User: The target is a DUF4136 domain-containing protein from Mucilaginibacter, possibly just one domain of it.

Target sequence: MLAACGTMGQIGDSVRFSTSTAKLESALDSLYKNYPEYKIPATWAKYKSSIVKASPFTEDKFFYFKSNPEELYYVVLINDSVMTDDSARTRLAIRAVNRGSDKWILESGLDNDEEEAVIKRFDDEIVSKLRVYTKSKVLKEE

Starting binder, a 64-residue minibinder: EEIKERVEKVIKKASKMAREFIKQLKKVKTEQQLELFFYDIKEFLRRVKDAIKELREEFKKEKK

Computed backbone of the complex, before any changes:
């Protein structure tokens, strides 16, 4: 009854890329290569086990932030072209945040200020770099 | 005619994917997993709806 239609089950809006899934995966490889600190550390790997991959449309991605605060983002890469033949639609959506406990924090567990901070951090640190990597790669190929 | 073939492809893909959701449901054990699972179903249904909507719009753009 209290569920919001536009954001239920994810934190903020999906971030869209006008690229193929393969290009976005390549951009993610570049991100982890240049910023290995975003890789989930071994001591946090146990929190992945509570995630059940339900959708064949998505790939689970995890981004670790060492401090301010220390947290792990559960994100999904969404291939919008699975239902259609349009190969230039991919999205990233934040599903949950973990702050070092057995329980993930979903959208319903964040107040407005916390939600804005989660979105801003993802945009500032992850999305901004991914847009550079997808743009730079496209320019080099042309 | 071409539109009918494309609609059939969407329905067949949707059916196959619905069976995968049923398979994955067996792995859901916690309330948080179920909440995330419901979102995944909602997004799947939205994608099917959007794909059909695009085909309807293409059909409407045919001049008759």
């Amino acid at each position: 009854m209290l569920a919001a239609c536009g954001t239920m089950g994810q934190i903020g809006d999906s971030v869209r890329f006008s690229t193929s899934t393969a290009k976005l995966e390549s951009a993610l490889d570049s991100l982890y290569k240049n910023y290995p600190e975003y890789k989930i550390p071994a001591t946090w790997a146990k929190y992945k086990s509570s995630i059940v991959k339900a959708s064949p449309f998505t790939e689970d991605k995890f981004f670790y932030f060492k401090s301010n605060p220390e947290e792990l983002y559960y994100v999904v890469l969404i291939n919008d072209s699975v239902m259609t033949d349009d190969s230039a639609r991919t999205r990233l959506a934040i599903r949950a945040v973990n702050r070092g406990s057995d329980k993930w924090i979903l959208e319903s567990g964040l107040d407005n200020d916390e939600e804005e901070a989660v979105i801003k951090r993802f945009d500032d640190e992850i999305v901004s770099k991914l847009r550079v990597y997808t743009k730079s790669k496209v320019l080099k190929e042309e | 005619e071409e539109i009918k073939e494309r609609v059939e492809k969407v329905i067949k893909k949707a059916s196959k994917m619905a069976r995968e959701f049923i398979k994955q449901l067996k792995k859901v054990k916690t309330e948080q997993q179920l909440e995330l699972f419901f979102y995944d179903i909602k997004e799947f249904l939205r994608r099917v709806k959007d794909a059909i909507k695009e085909l309807r719009e293409e059909f409407k753009k045919e001049k008759k």

Where does the binder sit?

Expert: Its two helices lie across the target's V52 to F57 loop, the V82/M83 patch and strand residue R95, with M8 to Q10, W104 and L106 at the edges. All structures and outcomes here are computed rather than measured, and may be mistaken.

User: Does L36->W, in the binder's second helix, enhance binding?

Expert: No, predicted binding is essentially unaltered. Leucine rests against the target's R95 and L106. Tryptophan also reaches I51, Y74 and A96, but a hydrogen bond to R95 goes, as do the links from binder Q32 to target W104. Gains and losses may cancel, and leucine stays.

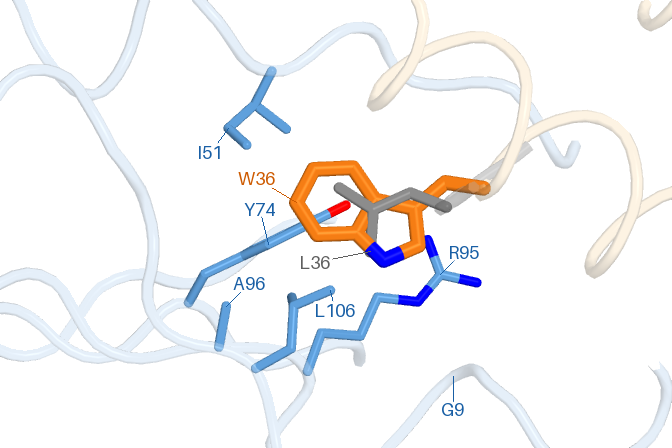
L36->W near target I51, Y74, R95 and L106, with the old side chain gray, the new one orange and target residues blue. Dashes in these pictures mark polar contacts in a single prediction; some don't hold up in repeat predictions, and the text doesn't count them.

User: How do D40->P and F44->I together affect the bound state?

Expert: It is predicted to be destabilised, and both are dropped. D40 forms a salt bridge with the target's R95, while F44 meets its F57. The variant cannot be placed reliably, so its contacts are unknown. Proline removes the charge and probably disrupts the second helix, though either substitution could be responsible.

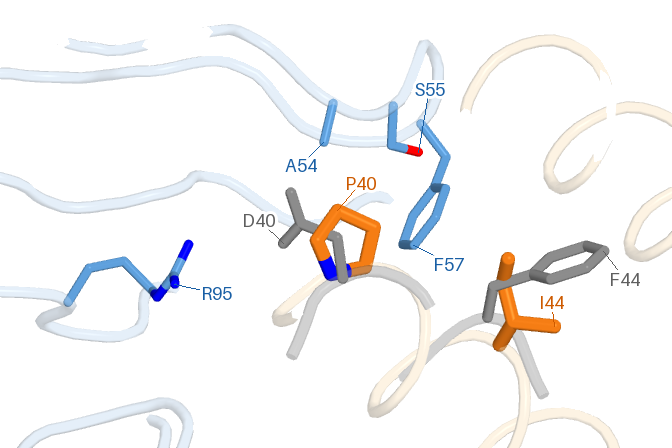
D40->P and F44->I with target A54, S55, F57 and R95.

User: Is V48->A stronger or weaker than the best design so far?

Expert: Neither, it is modelled as about on par. Both side chains only graze the target's M83 from the second helix, so there seems little to lose by trimming. Valine stays.

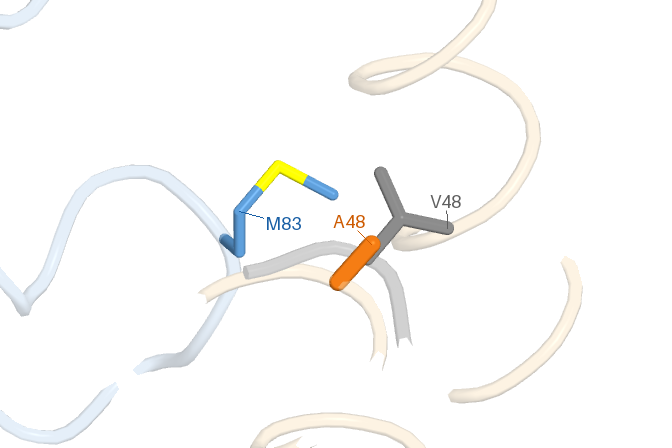
V48->A beside target M83.

User: Is F21->L with E54->A favourable for binding?

Expert: The prediction is neutral, and neither is kept. On the first helix, F21 covers the target's S55, P56 and F57, whereas leucine just brushes that loop. On the second, alanine gives up E54's salt bridge to target R89. The contacts don't explain why these losses are tolerated.

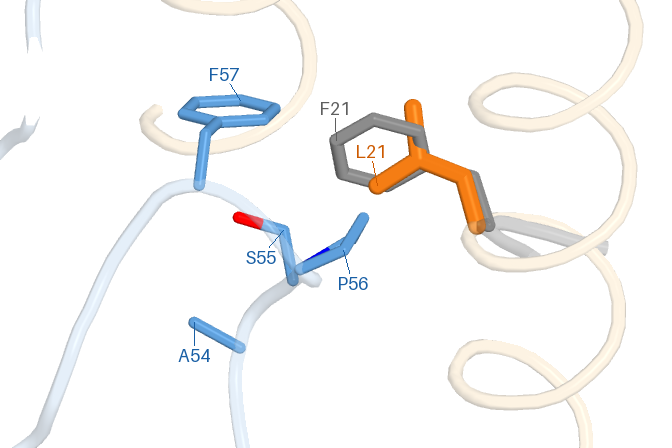
F21->L with target A54, S55, P56 and F57.

User: Does V10->Y, in the first helix, enhance binding?

Expert: No, computed binding stays about the same. Tyrosine leans on the target's M83, which valine hardly reaches, but binder K13 loses its hold there. One contact may simply replace another, and the substitution is left out.

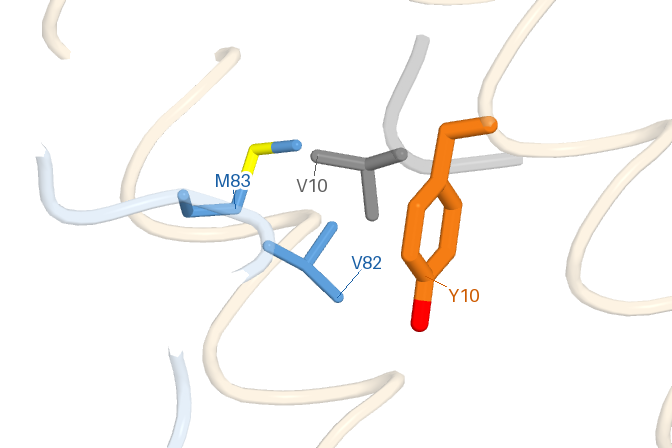
V10->Y near target V82 and M83.

User: What does K27->E do to the bound state?

Expert: It is predicted to be largely unaltered. Late in the first helix, lysine lies against the target's V52, while glutamate only skims A54. Binder T30 gains a backbone hydrogen bond to target S50 as Q33 loses one, perhaps an even exchange. The starting design remains the best so far.

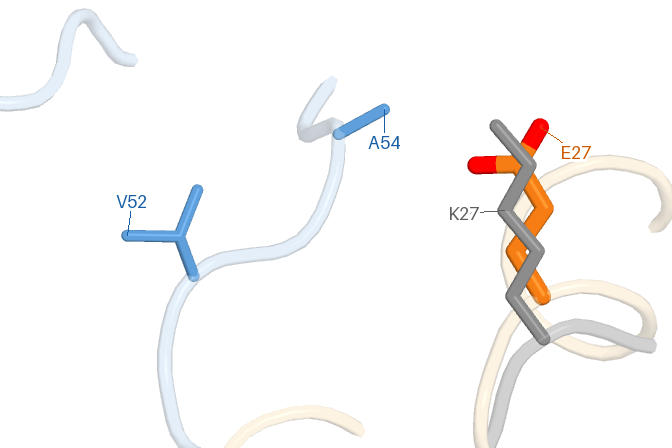
K27->E with target V52 and A54.

User: Is the variant with Y39->A and E43->I stronger or weaker?

Expert: Stronger, in the prediction. Y39 spans the target's M8 to Q10 and R95, hydrogen-bonding to Q10, whereas alanine touches only G9. One helical turn along, E43 has no lasting contact, but isoleucine nestles among target G9, Q10, I78 and R95, and the binder shifts.

Removing bulk may let a hydrophobic side chain settle against the strands, though the two effects can't be separated. Both substitutions carry forward.

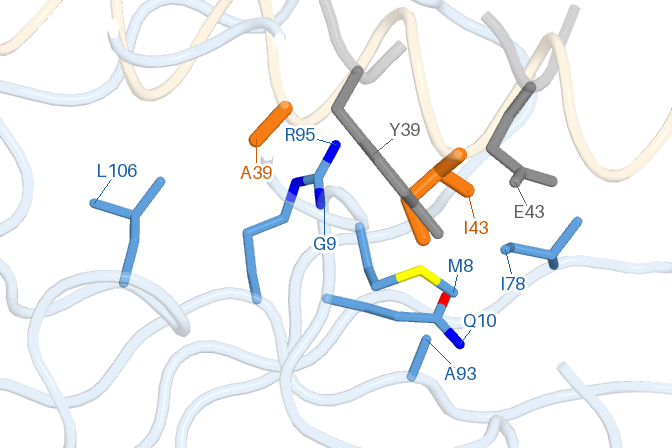
Y39->A and E43->I among target M8, G9, Q10, I78 and R95.

User: Are K13->L and Q24->Y, both in the first helix, favourable together?

Expert: No, they are predicted to be unfavourable and are set aside. Leucine trades lysine's hydrogen bonds to the backbone of target S81 and T84 for nonpolar contact with V82 and M83. Tyrosine extends Q24's contact with target A54 to V52 and K53, but binder V28 and F37 lose V52. The ring may crowd that loop, although this pair can't establish it.

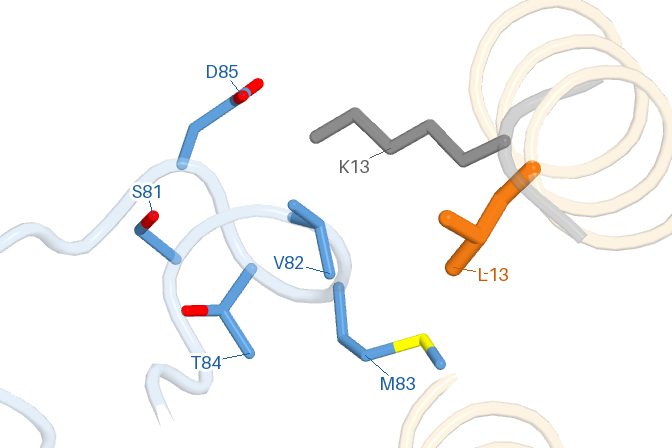
K13->L beside target S81, V82, M83 and T84.

User: Does K13->L enhance binding when paired with E54->K?

Expert: No, modelled binding is about unchanged. Leucine again meets the target's V82 and M83, while lysine at 54 replaces the salt bridge to target R89 with like charges close together. Both effects could be small, or they could offset each other. Neither substitution is adopted.

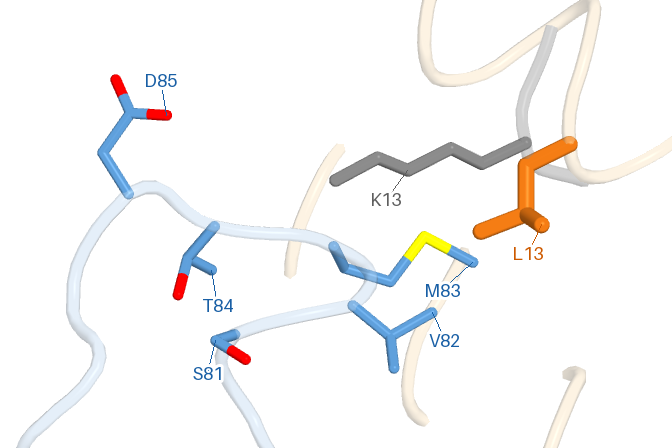
K13->L near target V82, M83, T84 and D85.

User: How would you characterise the impact of M17->D on the bound state?

Expert: The model has it destabilised, so methionine stays. M17 sits on the first helix against the target's F57, and the aspartate variant yields no trustworthy placement. A short, charged side chain probably suits this hydrophobic surface poorly, since it is costly to strip of water.

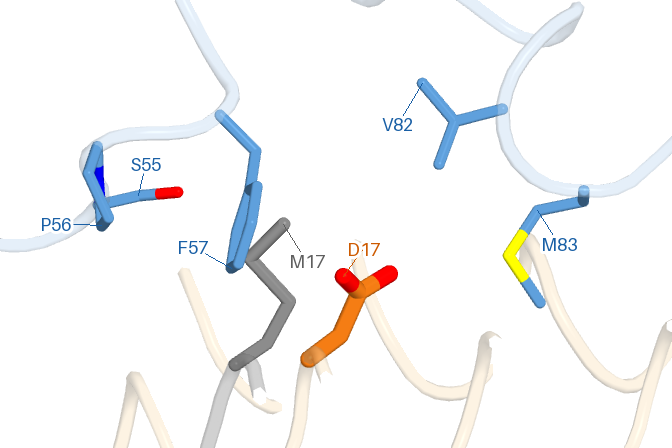
M17->D with target P56, F57, V82 and M83.

User: Is E20->L with D50->N stronger or weaker than the best design so far?

Expert: It is predicted to be stronger, and both carry forward. On the first helix, leucine keeps glutamate's contact with the target's P56, offering that ring a nonpolar partner. On the second, D50 lies near the target's negatively charged E141, whereas neutral asparagine hydrogen-bonds to the backbone of E142. Shedding either poorly placed charge could account for the gain.

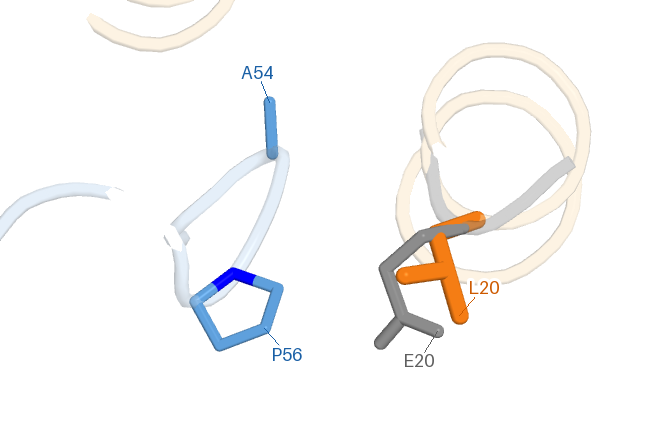
E20->L near target A54 and P56.

User: Is the second-helix pair R46->M and R47->H favourable?

Expert: Neither favourable nor harmful, by prediction, so both arginines stay. Their hydrogen bonds to the backbone of target M8 and E142 disappear. Methionine lies against target Q10 and E142, while histidine keeps I78 and R91, adds F57 and eases the charge repulsion with R91. That may repay the lost bonds.

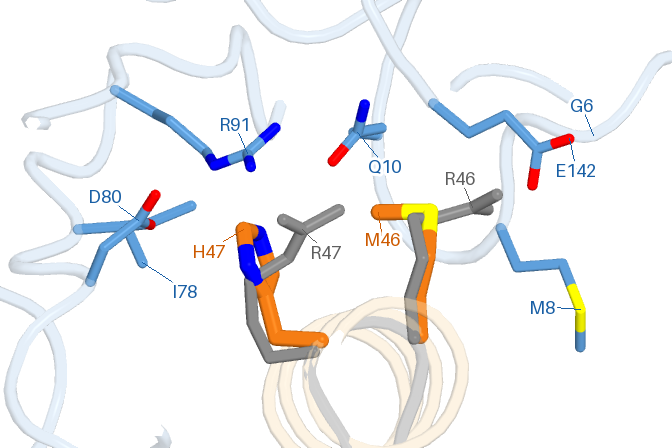
R46->M and R47->H with target M8, Q10, I78, R91 and E142.

User: Does K13->L on its own enhance binding?

Expert: Yes, it enhances predicted binding and joins the best design so far. Lysine's hydrogen bonds to the backbone of target S81 and V82 go, but leucine keeps the contact with V82 and M83, and binder R47 gains F57 and M83. This greasy patch seems to prefer a nonpolar neighbour. The partners in the earlier trials may have masked that, though the rest of the binder has also changed since.

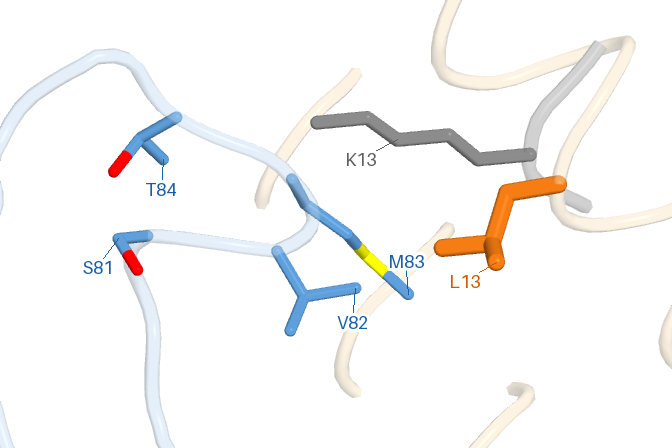
K13->L with target S81, V82, M83 and T84.

User: How do Q32->E and R47->Q affect the bound state?

Expert: It is computed to be destabilised, and neither is kept. Early in the second helix, glutamate retains Q32's hydrogen bond to the backbone of target W104 and adds one to S50, but leaves K103. Glutamine at 47 bonds to target N79 and D80 while giving up F57, R91 and E142. Arginine's longer reach may be missed, but this trial can't apportion the loss.

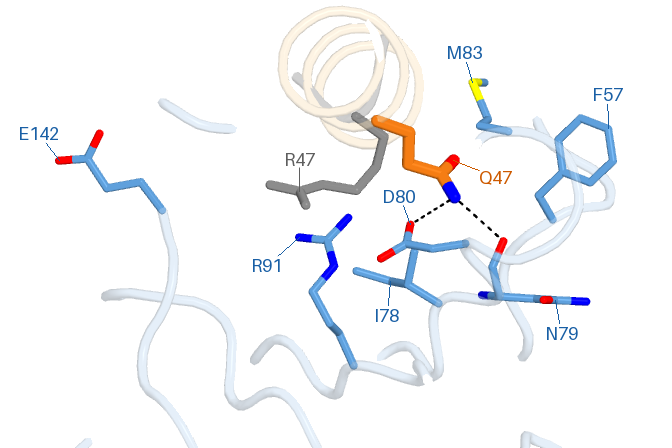
R47->Q among target F57, I78, N79, D80, R91 and E142.

User: Is M17->D with Q32->E stronger or weaker?

Expert: Far weaker, in the prediction, so both are dropped. M17 now only grazes the target's S55 and F57, and aspartate puts a charge against P56. Glutamate at 32 again bonds to target S50 and W104. Elsewhere, binder D40 loses a salt bridge to target K53, and L36 loses R95. Aspartate is a suspect, given its earlier result alone, but glutamate may contribute.

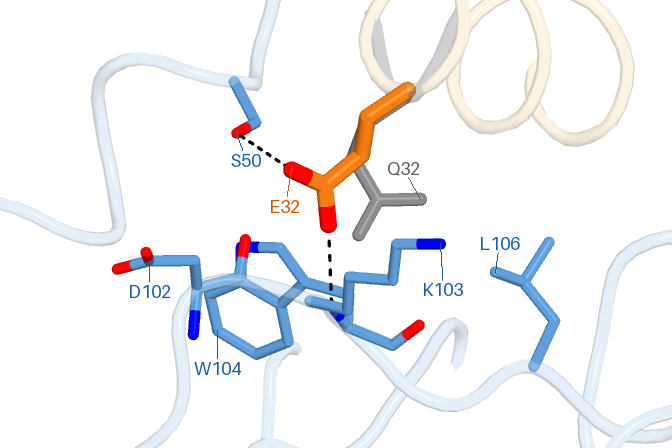
Q32->E with target S50, K103, W104 and L106.

User: Is Q24->Y with E54->K a favourable change?

Expert: No, it is predicted to be strongly unfavourable and is discarded. Tyrosine still touches the target's A54 but loses Q24's hydrogen bond to the K53 backbone. Binder F37 and D40 also let go of K53. Lysine at 54 again faces the positive charge of target R89. A disturbed loop and charge repulsion could both play a part.

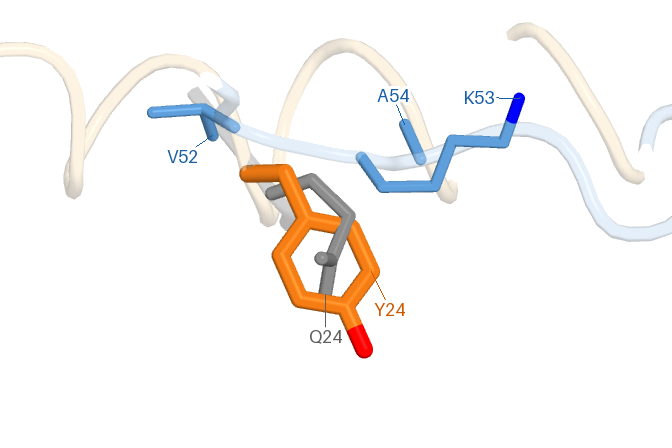
Q24->Y beside target V52, K53 and A54.

User: Does R47->Q alone enhance binding?

Expert: No, it reduces predicted binding, so arginine stays. Glutamine keeps the target's I78 and M83 and bonds to N79 and D80, but loses F57, R91 and the hydrogen bond to E142. Histidine, tolerated alongside R46->M, also lacks that bond yet touches F57 and R91. This suggests that covering those residues matters more than the positive charge.

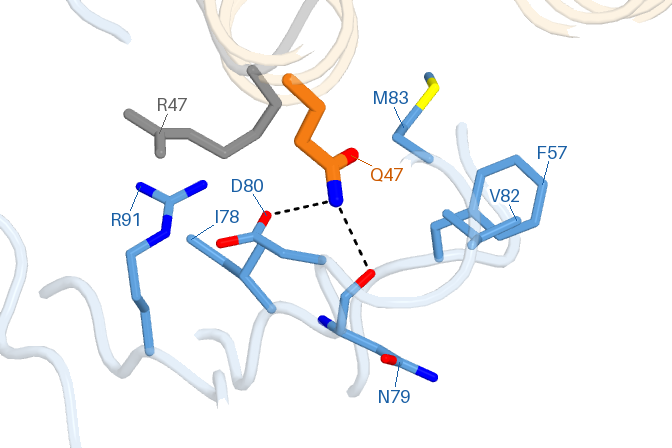
R47->Q with target F57, I78, N79, D80, M83 and R91.

User: What do A51->G and E54->K, late in the second helix, do to the bound state?

Expert: It is modelled as greatly destabilised, and neither is kept. Glycine loses most of alanine's contact with the target's M83 and may loosen the helix, and binder F44 loses M83 too. Lysine finds a salt bridge with target D86 but sits near R89 in place of the attracted glutamate. Neither substitution can be singled out.

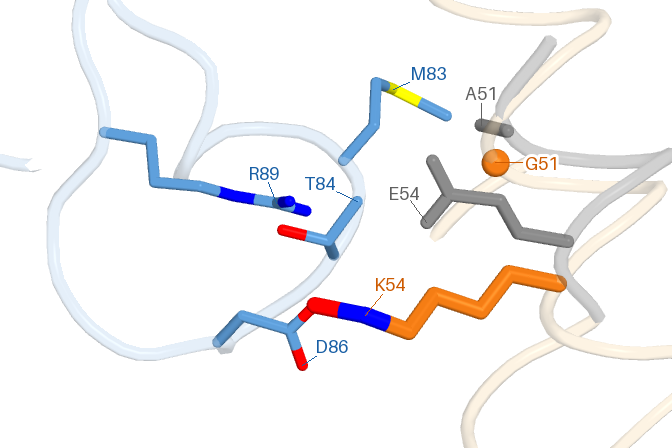
A51->G and E54->K near target M83, T84, D86 and R89.

User: Which design is best overall?

Expert: The one with K13->L, E20->L, Y39->A, E43->I and D50->N. It is predicted to bind far better than the start, with a confidently modelled interface, although L20 and N50 show no clear target contact in that final model.

Final sequence: EEIKERVEKVIKLASKMARLFIKQLKKVKTEQQLELFFADIKIFLRRVKNAIKELREEFKKEKK

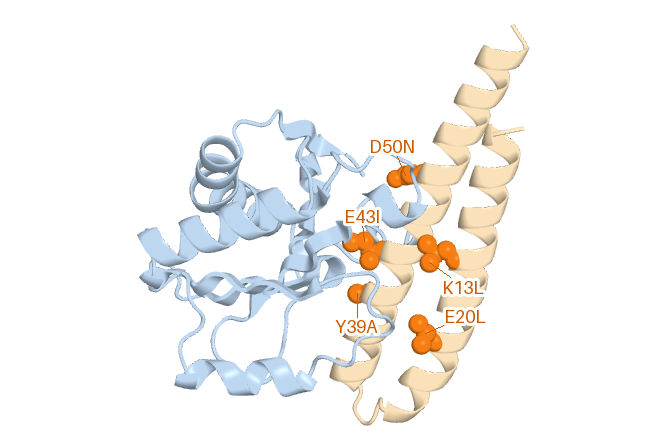
The final complex, with the target pale blue, the binder pale orange and side chains that differ from the start as orange spheres.

User: What does this target want from a binder?

Expert: The predictions favor hydrophobic cover for the target's V82, M83 and F57, supplied by binder L13, F44, A51 and the long side chain of R47. They favor small A39 paired with nonpolar I43 near target G9, Q10 and I78, and uncharged residues at 20 and 50, also tested only as a pair.

Binder Q24, F37 and D40 hold the target's loop around K53 and A54, while L36 and D40 engage R95. These fit a pattern of nonpolar contact supported by a hydrogen bond or a complementary charge, though their individual worth is untested. Positions 10, 21, 27, 36 and 48 tolerate the substitutions tried.

The clearest things to avoid are aspartate at 17 and glutamine at 47, each predicted to weaken binding alone. Proline at 40, isoleucine at 44, tyrosine at 24, glutamate at 32 and glycine at 51 appear only in pairs that fare worse, and lysine at 54 never features in an improvement, so all deserve caution.